Target, flavodoxin: MNTIIIYSSKYGCTKDCANILKNKLSDNVTFVDINNNNNNKIELSKFDKIIIGSSIYVGSVSKKIQVLCNDNVELLNKKQVGIFLCCGFSEQADKYLKSNFPSSLLESANAIGIFGSEARLEKMKFLDKLIMKAVSKGNYDSFRISQDNIDNFLINLNS

Starting design, a 63-residue minibinder: QNFTPEELREIRRAARMRELIARIDELMEEGSGEEIMREIFRNLRELWRLIREAGASQYFNAG

A model of the two together, with the target as the first chain:
């Protein structure tokens, strides 16, 4: 079973979640940071399972992830696909999914996971810290990665 | 995709916020002259207004 994990990570949380998925899979896993990949060379047709993950920044999934999904929507609709987001406000996740992914892909995906986040202020630019503090009202320490959601995602993807 | 009027407002506000953040970052790289600083503060004021409109839970940075 050949699996590819493609992710976009701004502050490392999404990358860490992608690594957790890789370590829990028994498959032969290809691991791609879309921000360090010159891009149009990902041959998705070679993989049995395709996992796509992104952080959320001010309501938006990474542009490179959006382009990948839009350019390959027909192929992705025919594959075993998992989509995951790392965001602190999981109650907003349906809005993020709806506004950032093709509806046919969301309907056909085998697994959709909302993995939470960790606030990594030391890696943020000053302006991003200010936005985070304003949006969270200082409660960013309550943000957590959900291992249960990661495990349920893998169960759904492998069923 | 059919968005409600409220969803469209949220999408537009987020896009405007991202635009303002990018503009402020660009201005900070250009320098710190009086004219540049004045424009930075103008953009910060608008960004702050949009943050207040958005409420606590609409925007989040996760990496």

The site on flavodoxin combines loops around Tyr11, Ile56 to Ser60 and Cys87 to Phe89 with two helical surfaces. One of these presents Lys95, Tyr96, Lys98 and Ser99, and the other the nonpolar Leu127, Leu130, Ile131, Ala134 and Val135. The binder has two helices and a C-terminal tail. Its first residues lie against target Lys98, its first helix crosses target Val58, both helices meet the nonpolar surface, and the tail reaches into the loops.

Every structure here is predicted, and every effect comes from a model's assessment of the interface rather than from measurement. Each candidate is made from and compared with the template, the best design so far. All mutations are in the binder.

## Candidate 1

Mutating tyrosine 59 to glycine and glycine 63 to aspartate gives a poorer predicted binder. In the template, binder Tyr59 rests against target Val58 and Val135, while the backbone of binder Gly63 hydrogen bonds to target Ser9, Gly12, Cys13 and Thr14. The candidate cannot be placed reliably. Losing the ring or crowding the terminal loop could each be responsible, and neither mutation is kept.

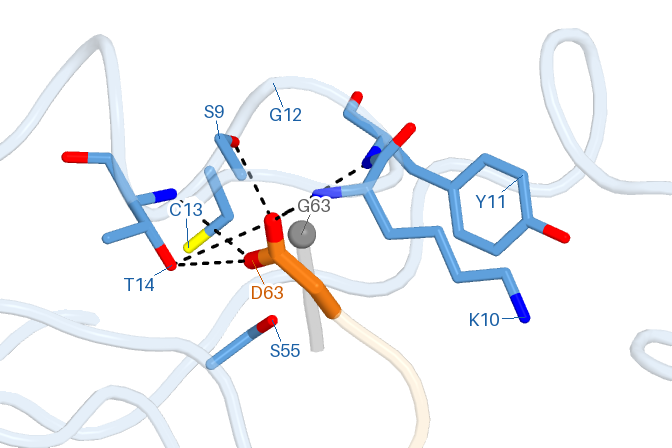
Binder glycine 63 (gray) to aspartate (orange), with target residues including Ser9, Gly12, Cys13 and Thr14 in blue. In every panel, a dashed line is a polar contact in that particular model; the text goes by what most predictions agree on, which may be fewer bonds.

## Candidate 2

Phenylalanine 60 to alanine, with asparagine 61 to arginine, is strongly disfavored by the calculation. Binder Phe60 and Asn61 originally contact target Phe89 and Tyr57, respectively. No dependable complex emerges, so it is only an inference that the tail suffers from losing an aromatic anchor or gaining a long cation. The template stands.

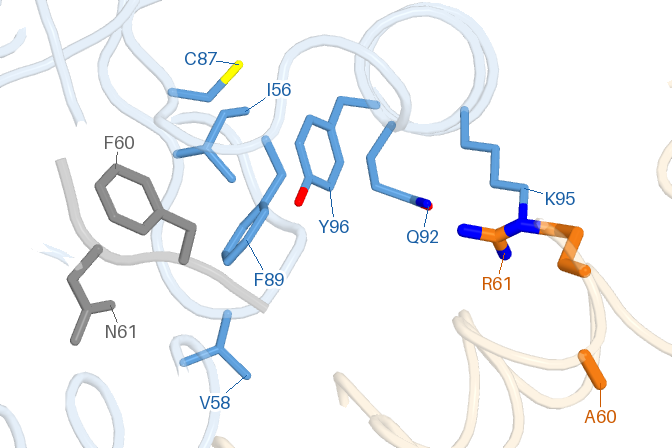
Phenylalanine 60 to alanine and asparagine 61 to arginine, overlaid on the template's pose, with target Ile56, Val58, Phe89 and Tyr96.

## Candidate 3

Serine 57 to glycine leaves predicted binding about the same. The serine only grazes target Gln92 and Tyr96, whereas the glycine forms a backbone hydrogen bond with target Val135. Binder Tyr59 adds backbone bonds to target Val58 and Gly59, and binder Phe60 reaches target Ile131. These extra contacts bring no clear advantage, and the mutation is not adopted.

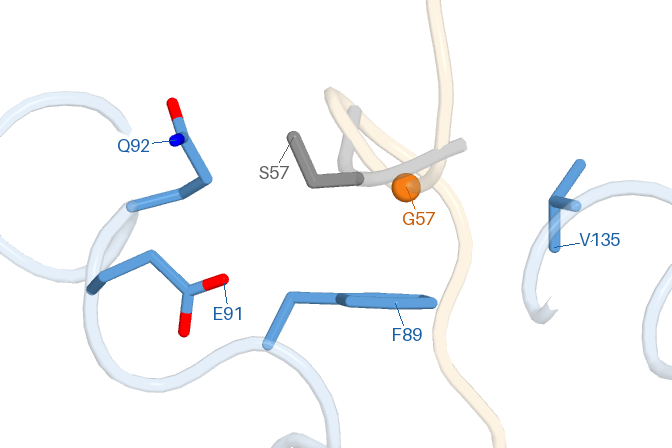
Serine 57 to glycine, with target Phe89, Gln92 and Val135.

## Candidate 4

Serine 57 to alanine is neither favored nor disfavored by the calculation. The new methyl group meets target Phe89, and the flanking binder residues Ala56 and Gln58 pick up target Val135 and Gln92, respectively. The serine hydroxyl appears dispensable, since both replacements are tolerated. The template is unchanged.

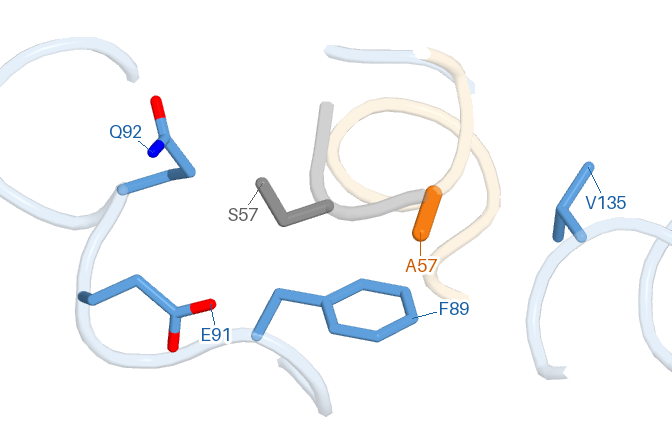
Serine 57 to alanine, with target Phe89, Gln92 and Val135.

## Candidate 5

This candidate combines glutamine 1 to leucine, alanine 14 to methionine, isoleucine 24 to methionine and leucine 44 to phenylalanine, and is expected to be a weaker binder. Binder Gln1 hydrogen bonds to the backbone of target Lys98 and Phe101, which a leucine side chain cannot do. Binder Ala14 touches target Val58, while binder Ile24 and, marginally, Leu44 touch target Leu127. The new arrangement is too uncertain to single out a cause, and all four mutations are dropped.

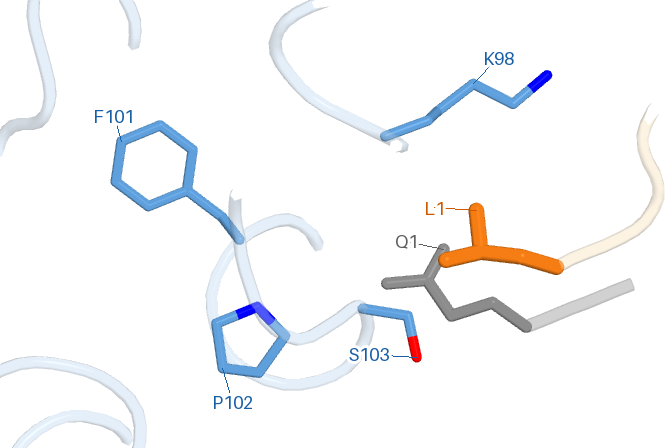
Glutamine 1 to leucine, with target Lys98, Phe101 and Ser103.

## Candidate 6

Together, glutamine 1 to histidine, tryptophan 48 to phenylalanine, alanine 56 to proline and serine 57 to glycine give a better predicted binder. Binder His1 keeps the hydrogen bonds to the backbone of target Lys98 and Phe101 and adds one to that of Ser103. On the second helix, binder Phe48 covers target Leu130 as well as Ala134, a reasonable fit for a wholly nonpolar ring.

In the tail, binder Pro56 meets target Lys137, and binder Gly57 again bonds to the backbone of target Val135. The glycine was neutral alone, so the gain probably involves the other mutations or their combination. This candidate becomes the template.

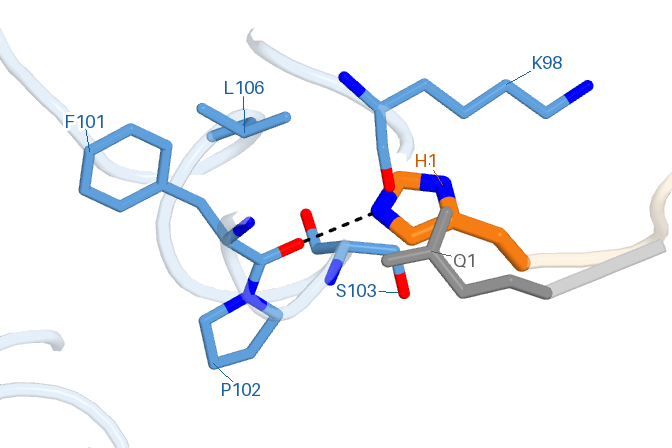
Glutamine 1 to histidine, with target Lys98, Phe101 and Ser103.

## Candidate 7

With aspartate 25 to glutamate and alanine 62 to proline, the design is about as likely to bind, by the model. Binder Asp25, on the first helix, forms a salt bridge with target Lys125, but the longer glutamate sits near the like charge of target Asp128. Binder Pro62 keeps the alanine's contact with target Tyr11 and adds Met124 and Met132. Repulsion and extra packing may cancel, and neither mutation is retained.

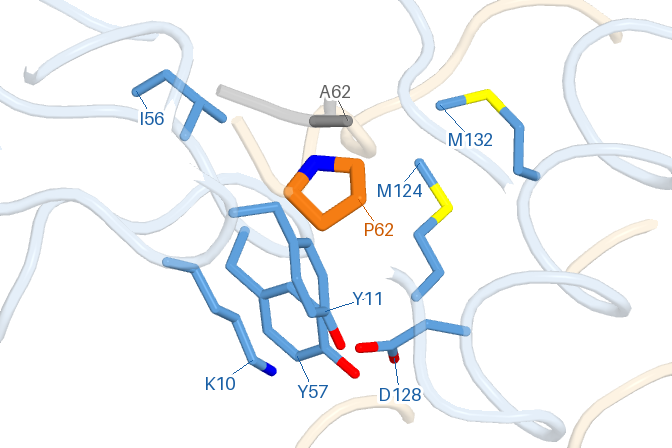
Alanine 62 to proline, with target Tyr11, Met124 and Met132.

## Candidate 8

Asparagine 61 to glutamate, paired with glycine 63 to asparagine, is favored by the calculation. In the current template, binder Asn61 occupies a pocket lined by target Ile56, Cys87 and Phe89. Glutamate stays there, keeps hydrogen bonds to target Tyr96 and the Gly88 backbone, and adds a backbone bond with target Val58. Backbone amides and a tyrosine hydroxyl are suitable donors for a carboxylate.

Binder residue 63 trades its bonds to target Ser9, Cys13 and Thr14 for bonds to target Ile56 and Ser117. Both mutations enter the template, though this comparison cannot separate their effects.

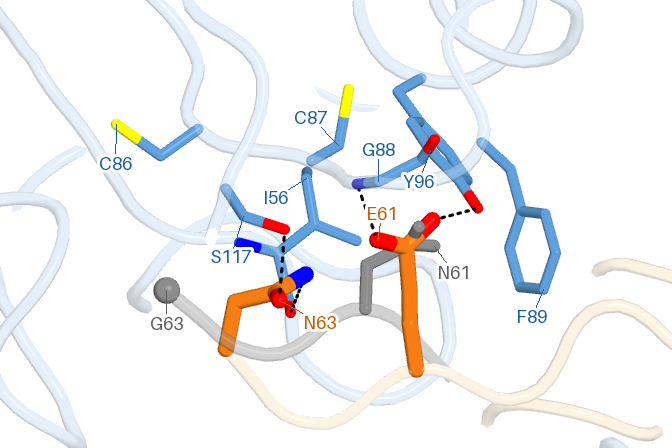
Asparagine 61 to glutamate and glycine 63 to asparagine, with target Ile56, Gly88, Tyr96 and Ser117.

## Candidate 9

Asparagine 2 to leucine, isoleucine 51 to glutamate, glutamate 61 to leucine and asparagine 63 to glutamate yield a much poorer predicted binder. No trustworthy placement is found. The mutations put a charge where binder Ile51 meets the nonpolar target Val135 and remove the hydrogen-bonding side chain of binder Glu61. They also alter binder residues bonded to target Lys98, Ile56 and Ser117. Any of these changes might contribute, and none is kept.

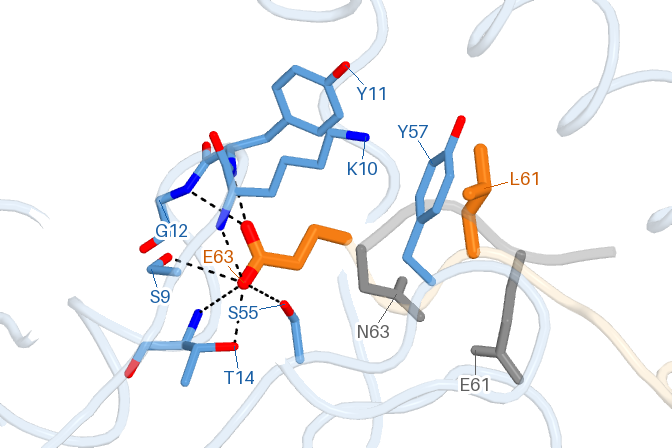
Asparagine 63 to glutamate and glutamate 61 to leucine, with target Ser9, Tyr11, Ser55 and Tyr57.

## Candidate 10

Changing glutamate 61 to threonine and asparagine 63 to isoleucine makes the design less likely to bind, by the model. Binder Thr61 touches target Cys87 and Gly88 but makes none of the glutamate's hydrogen bonds. Binder Ile63 shifts its backbone bonds from target Ile56 to Lys10, Tyr11 and Ser55, and lies against target Cys13 and Cys86. The new contacts apparently fail to compensate, so the template stays.

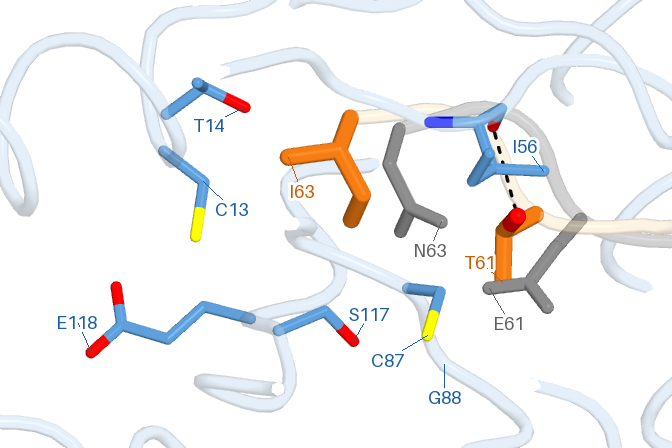
Asparagine 63 to isoleucine and glutamate 61 to threonine, with target Cys13, Cys87, Gly88 and Ser117.

## Candidate 11

Glutamate 61 to glutamine is strongly disfavored by the calculation. Although nearly the same size, glutamine loses the pocket's hydrogen bonds and contacts only target Met132. Binder Asn63 also loses its backbone bond with target Ile56. This single mutation suggests that a side chain of this length needs a carboxylate, with both oxygens accepting hydrogen bonds, to settle in the pocket. Glutamate is retained.

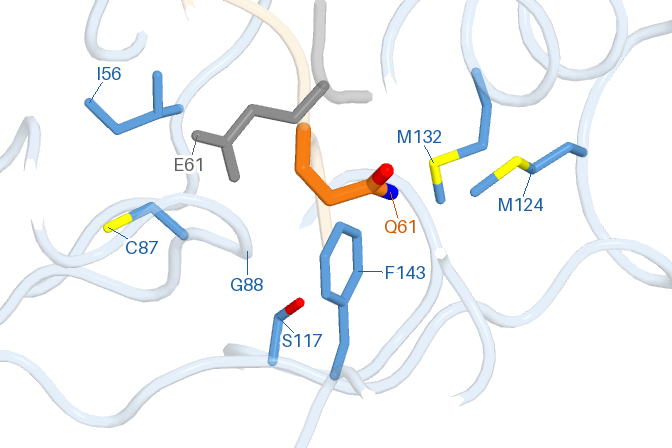
Glutamate 61 to glutamine, with target Ile56, Cys87, Gly88 and Met132.

## Candidate 12

The candidate carrying histidine 1 to serine and glutamate 61 to phenylalanine is expected to be a weaker binder. Binder Ser1 merely brushes target Lys98 and Ser103, without the histidine's hydrogen bonds. Binder Phe61 leaves the pocket for target Tyr57, Met124, Asp128, Ile131 and Met132, while binder Phe60 loses target Val58 and Ile131. Lost polar contacts at either end may explain the result, and both mutations are discarded.

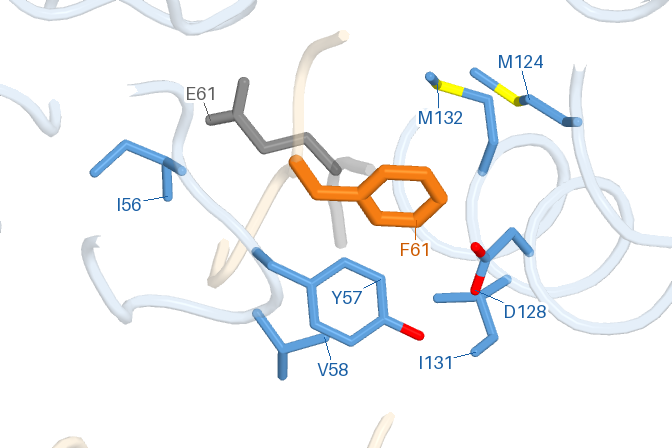
Glutamate 61 to phenylalanine, with target Tyr57, Met124, Ile131 and Met132.

## Candidate 13

Alanine 62 to isoleucine produces a better predicted binder. The alanine touches target Tyr57 and Asp128, and the isoleucine keeps both while reaching target Tyr11, Val58, Met124 and Ile131. The branched side chain plausibly fills a mostly nonpolar space that a methyl group leaves open. Binder Asp25 also forms its salt bridge with target Lys125, although binder Phe60 loses target Ile131 and Met132. The mutation is carried forward.

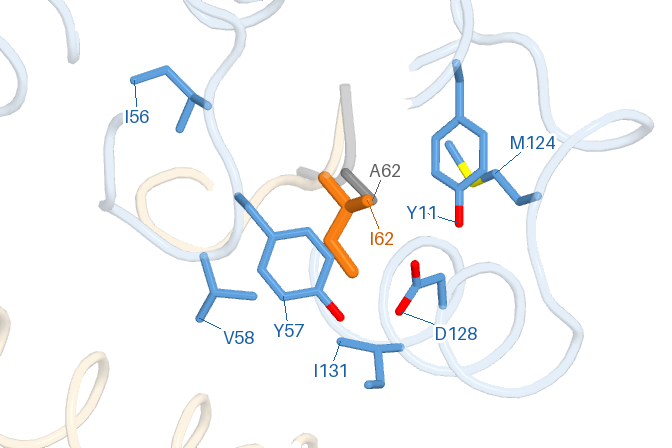
Alanine 62 to isoleucine, with target Tyr11, Tyr57, Val58 and Ile131.

## Candidate 14

With proline 56 to alanine and phenylalanine 60 to tyrosine, the design is more likely to bind, by the model. Binder Ala56 gives up the proline's contact with target Lys137, and binder Gly57 loses its bond to target Val135. Binder Tyr60 lies against target Val58 and Val135, just as phenylalanine does. The contacts do not explain the gain. Both mutations join the template.

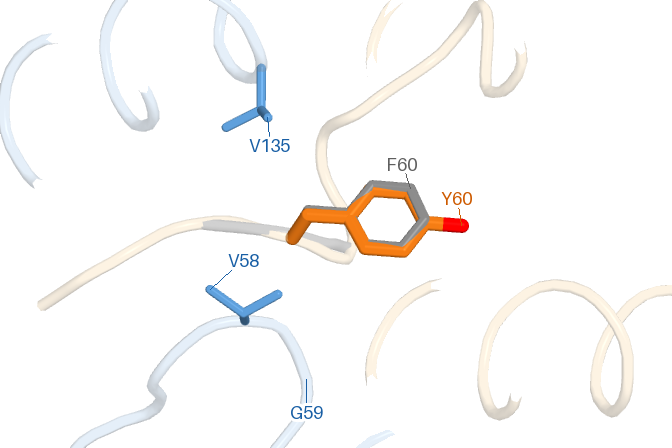
Phenylalanine 60 to tyrosine, with target Val58, Gly59 and Val135.

## Candidate 15

Glutamate 61 to aspartate is expected to give a much weaker binder. Aspartate remains in the pocket and still bonds to the backbone of target Val58, Gly88 and Phe89, but loses the hydrogen bond to target Tyr96 and the contact with Met132. Binder Tyr59 also loses its bond to target Tyr96, and binder Gln58 parts from target Phe89. Charge alone seems insufficient, and the glutamate's extra methylene probably lets it span the pocket without disturbing the tail. The template keeps glutamate.

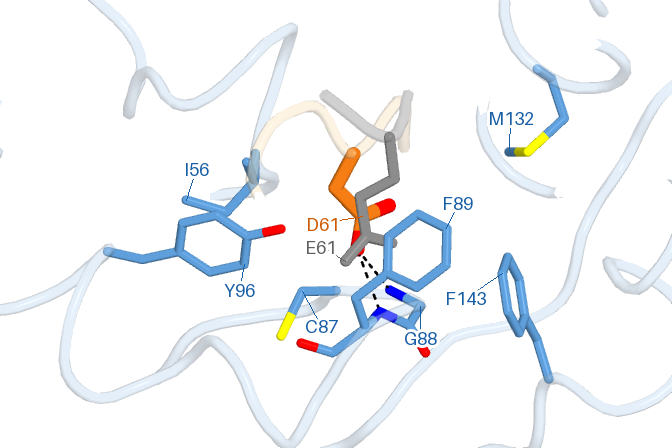
Glutamate 61 to aspartate, with target Gly88, Phe89, Tyr96 and Met132.

## Candidate 16

Alanine 14 to methionine and arginine 18 to tryptophan make the design far less likely to bind, by the model. Both positions face target Val58 from the first helix. Binder Arg18 hydrogen bonds to that residue's backbone and also lies along target Tyr57 and Ser60. The candidate's orientation is unresolved, but added bulk against this loop or loss of the arginine's bond could account for the decline. Neither mutation is adopted.

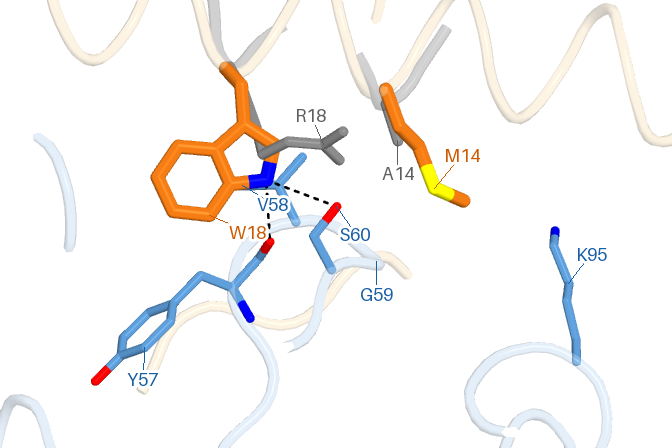
Arginine 18 to tryptophan and alanine 14 to methionine, with target Tyr57, Val58 and Ser60.

## Candidate 17

Tyrosine 60 to phenylalanine is disfavored by the calculation. The ring still contacts target Val58 and Val135 and the residue gains a backbone bond to Val135, while binder Phe48 loses target Leu130. This reversal isolates a preference for tyrosine, although no contact of its hydroxyl with the target explains it. Tyrosine stays.

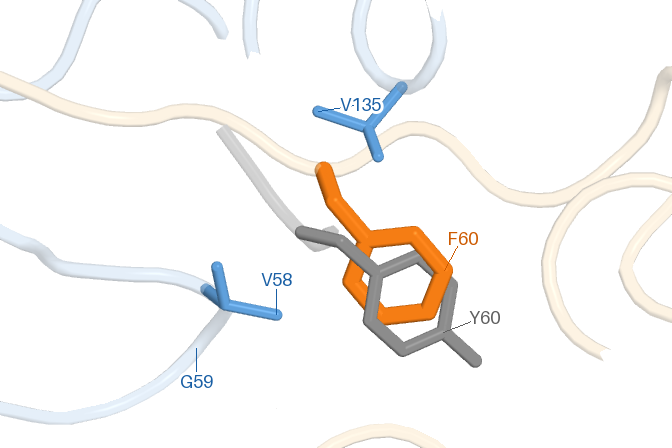
Tyrosine 60 to phenylalanine, with target Val58, Gly59 and Val135.

## The resulting design

Candidate 14 is the best overall and a far better predicted binder than the starting design. It differs from the start at binder His1, Phe48, Gly57, Tyr60, Glu61, Ile62 and Asn63.

Its sequence is: HNFTPEELREIRRAARMRELIARIDELMEEGSGEEIMREIFRNLRELFRLIREAGAGQYYEIN

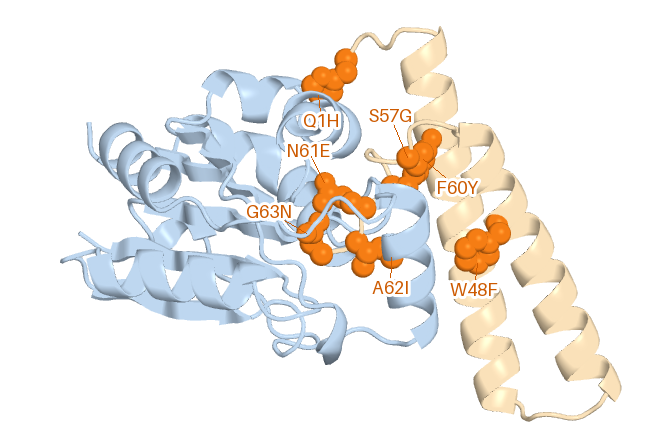
The final complex, with flavodoxin in pale blue, the binder in pale orange and side chains that differ from the start as orange spheres.

The predictions favor a binder whose tail fits closely among the target's loops. Single mutations support three choices there: glutamate at 61, bonded to target Tyr96 and the Gly88 and Phe89 backbone; isoleucine at 62, against target Tyr11, Tyr57, Val58 and Ile131; and tyrosine at 60, against target Val58 and Val135. Binder Tyr59, Asn63 and a hydrogen-bonding His1 are supported only by combined mutations, while position 57 tolerates serine, alanine or glycine.

Along the helices, the favored design pairs binder Glu7, Glu10 and Asp25 with target Lys98, Lys95 and Lys125, respectively. It holds the target Val58 loop with binder Ala14, Met17 and Arg18, and covers the target's nonpolar helix with binder Ile21, Ile24, Leu47, Phe48 and Ile51. The predictions argue most clearly against shortening or neutralizing binder Glu61. With less certainty, because these mutations come in groups, they also disfavor removing the rings at binder positions 59 and 60, adding bulk at 14 and 18, and placing acidic side chains at 51 or 63.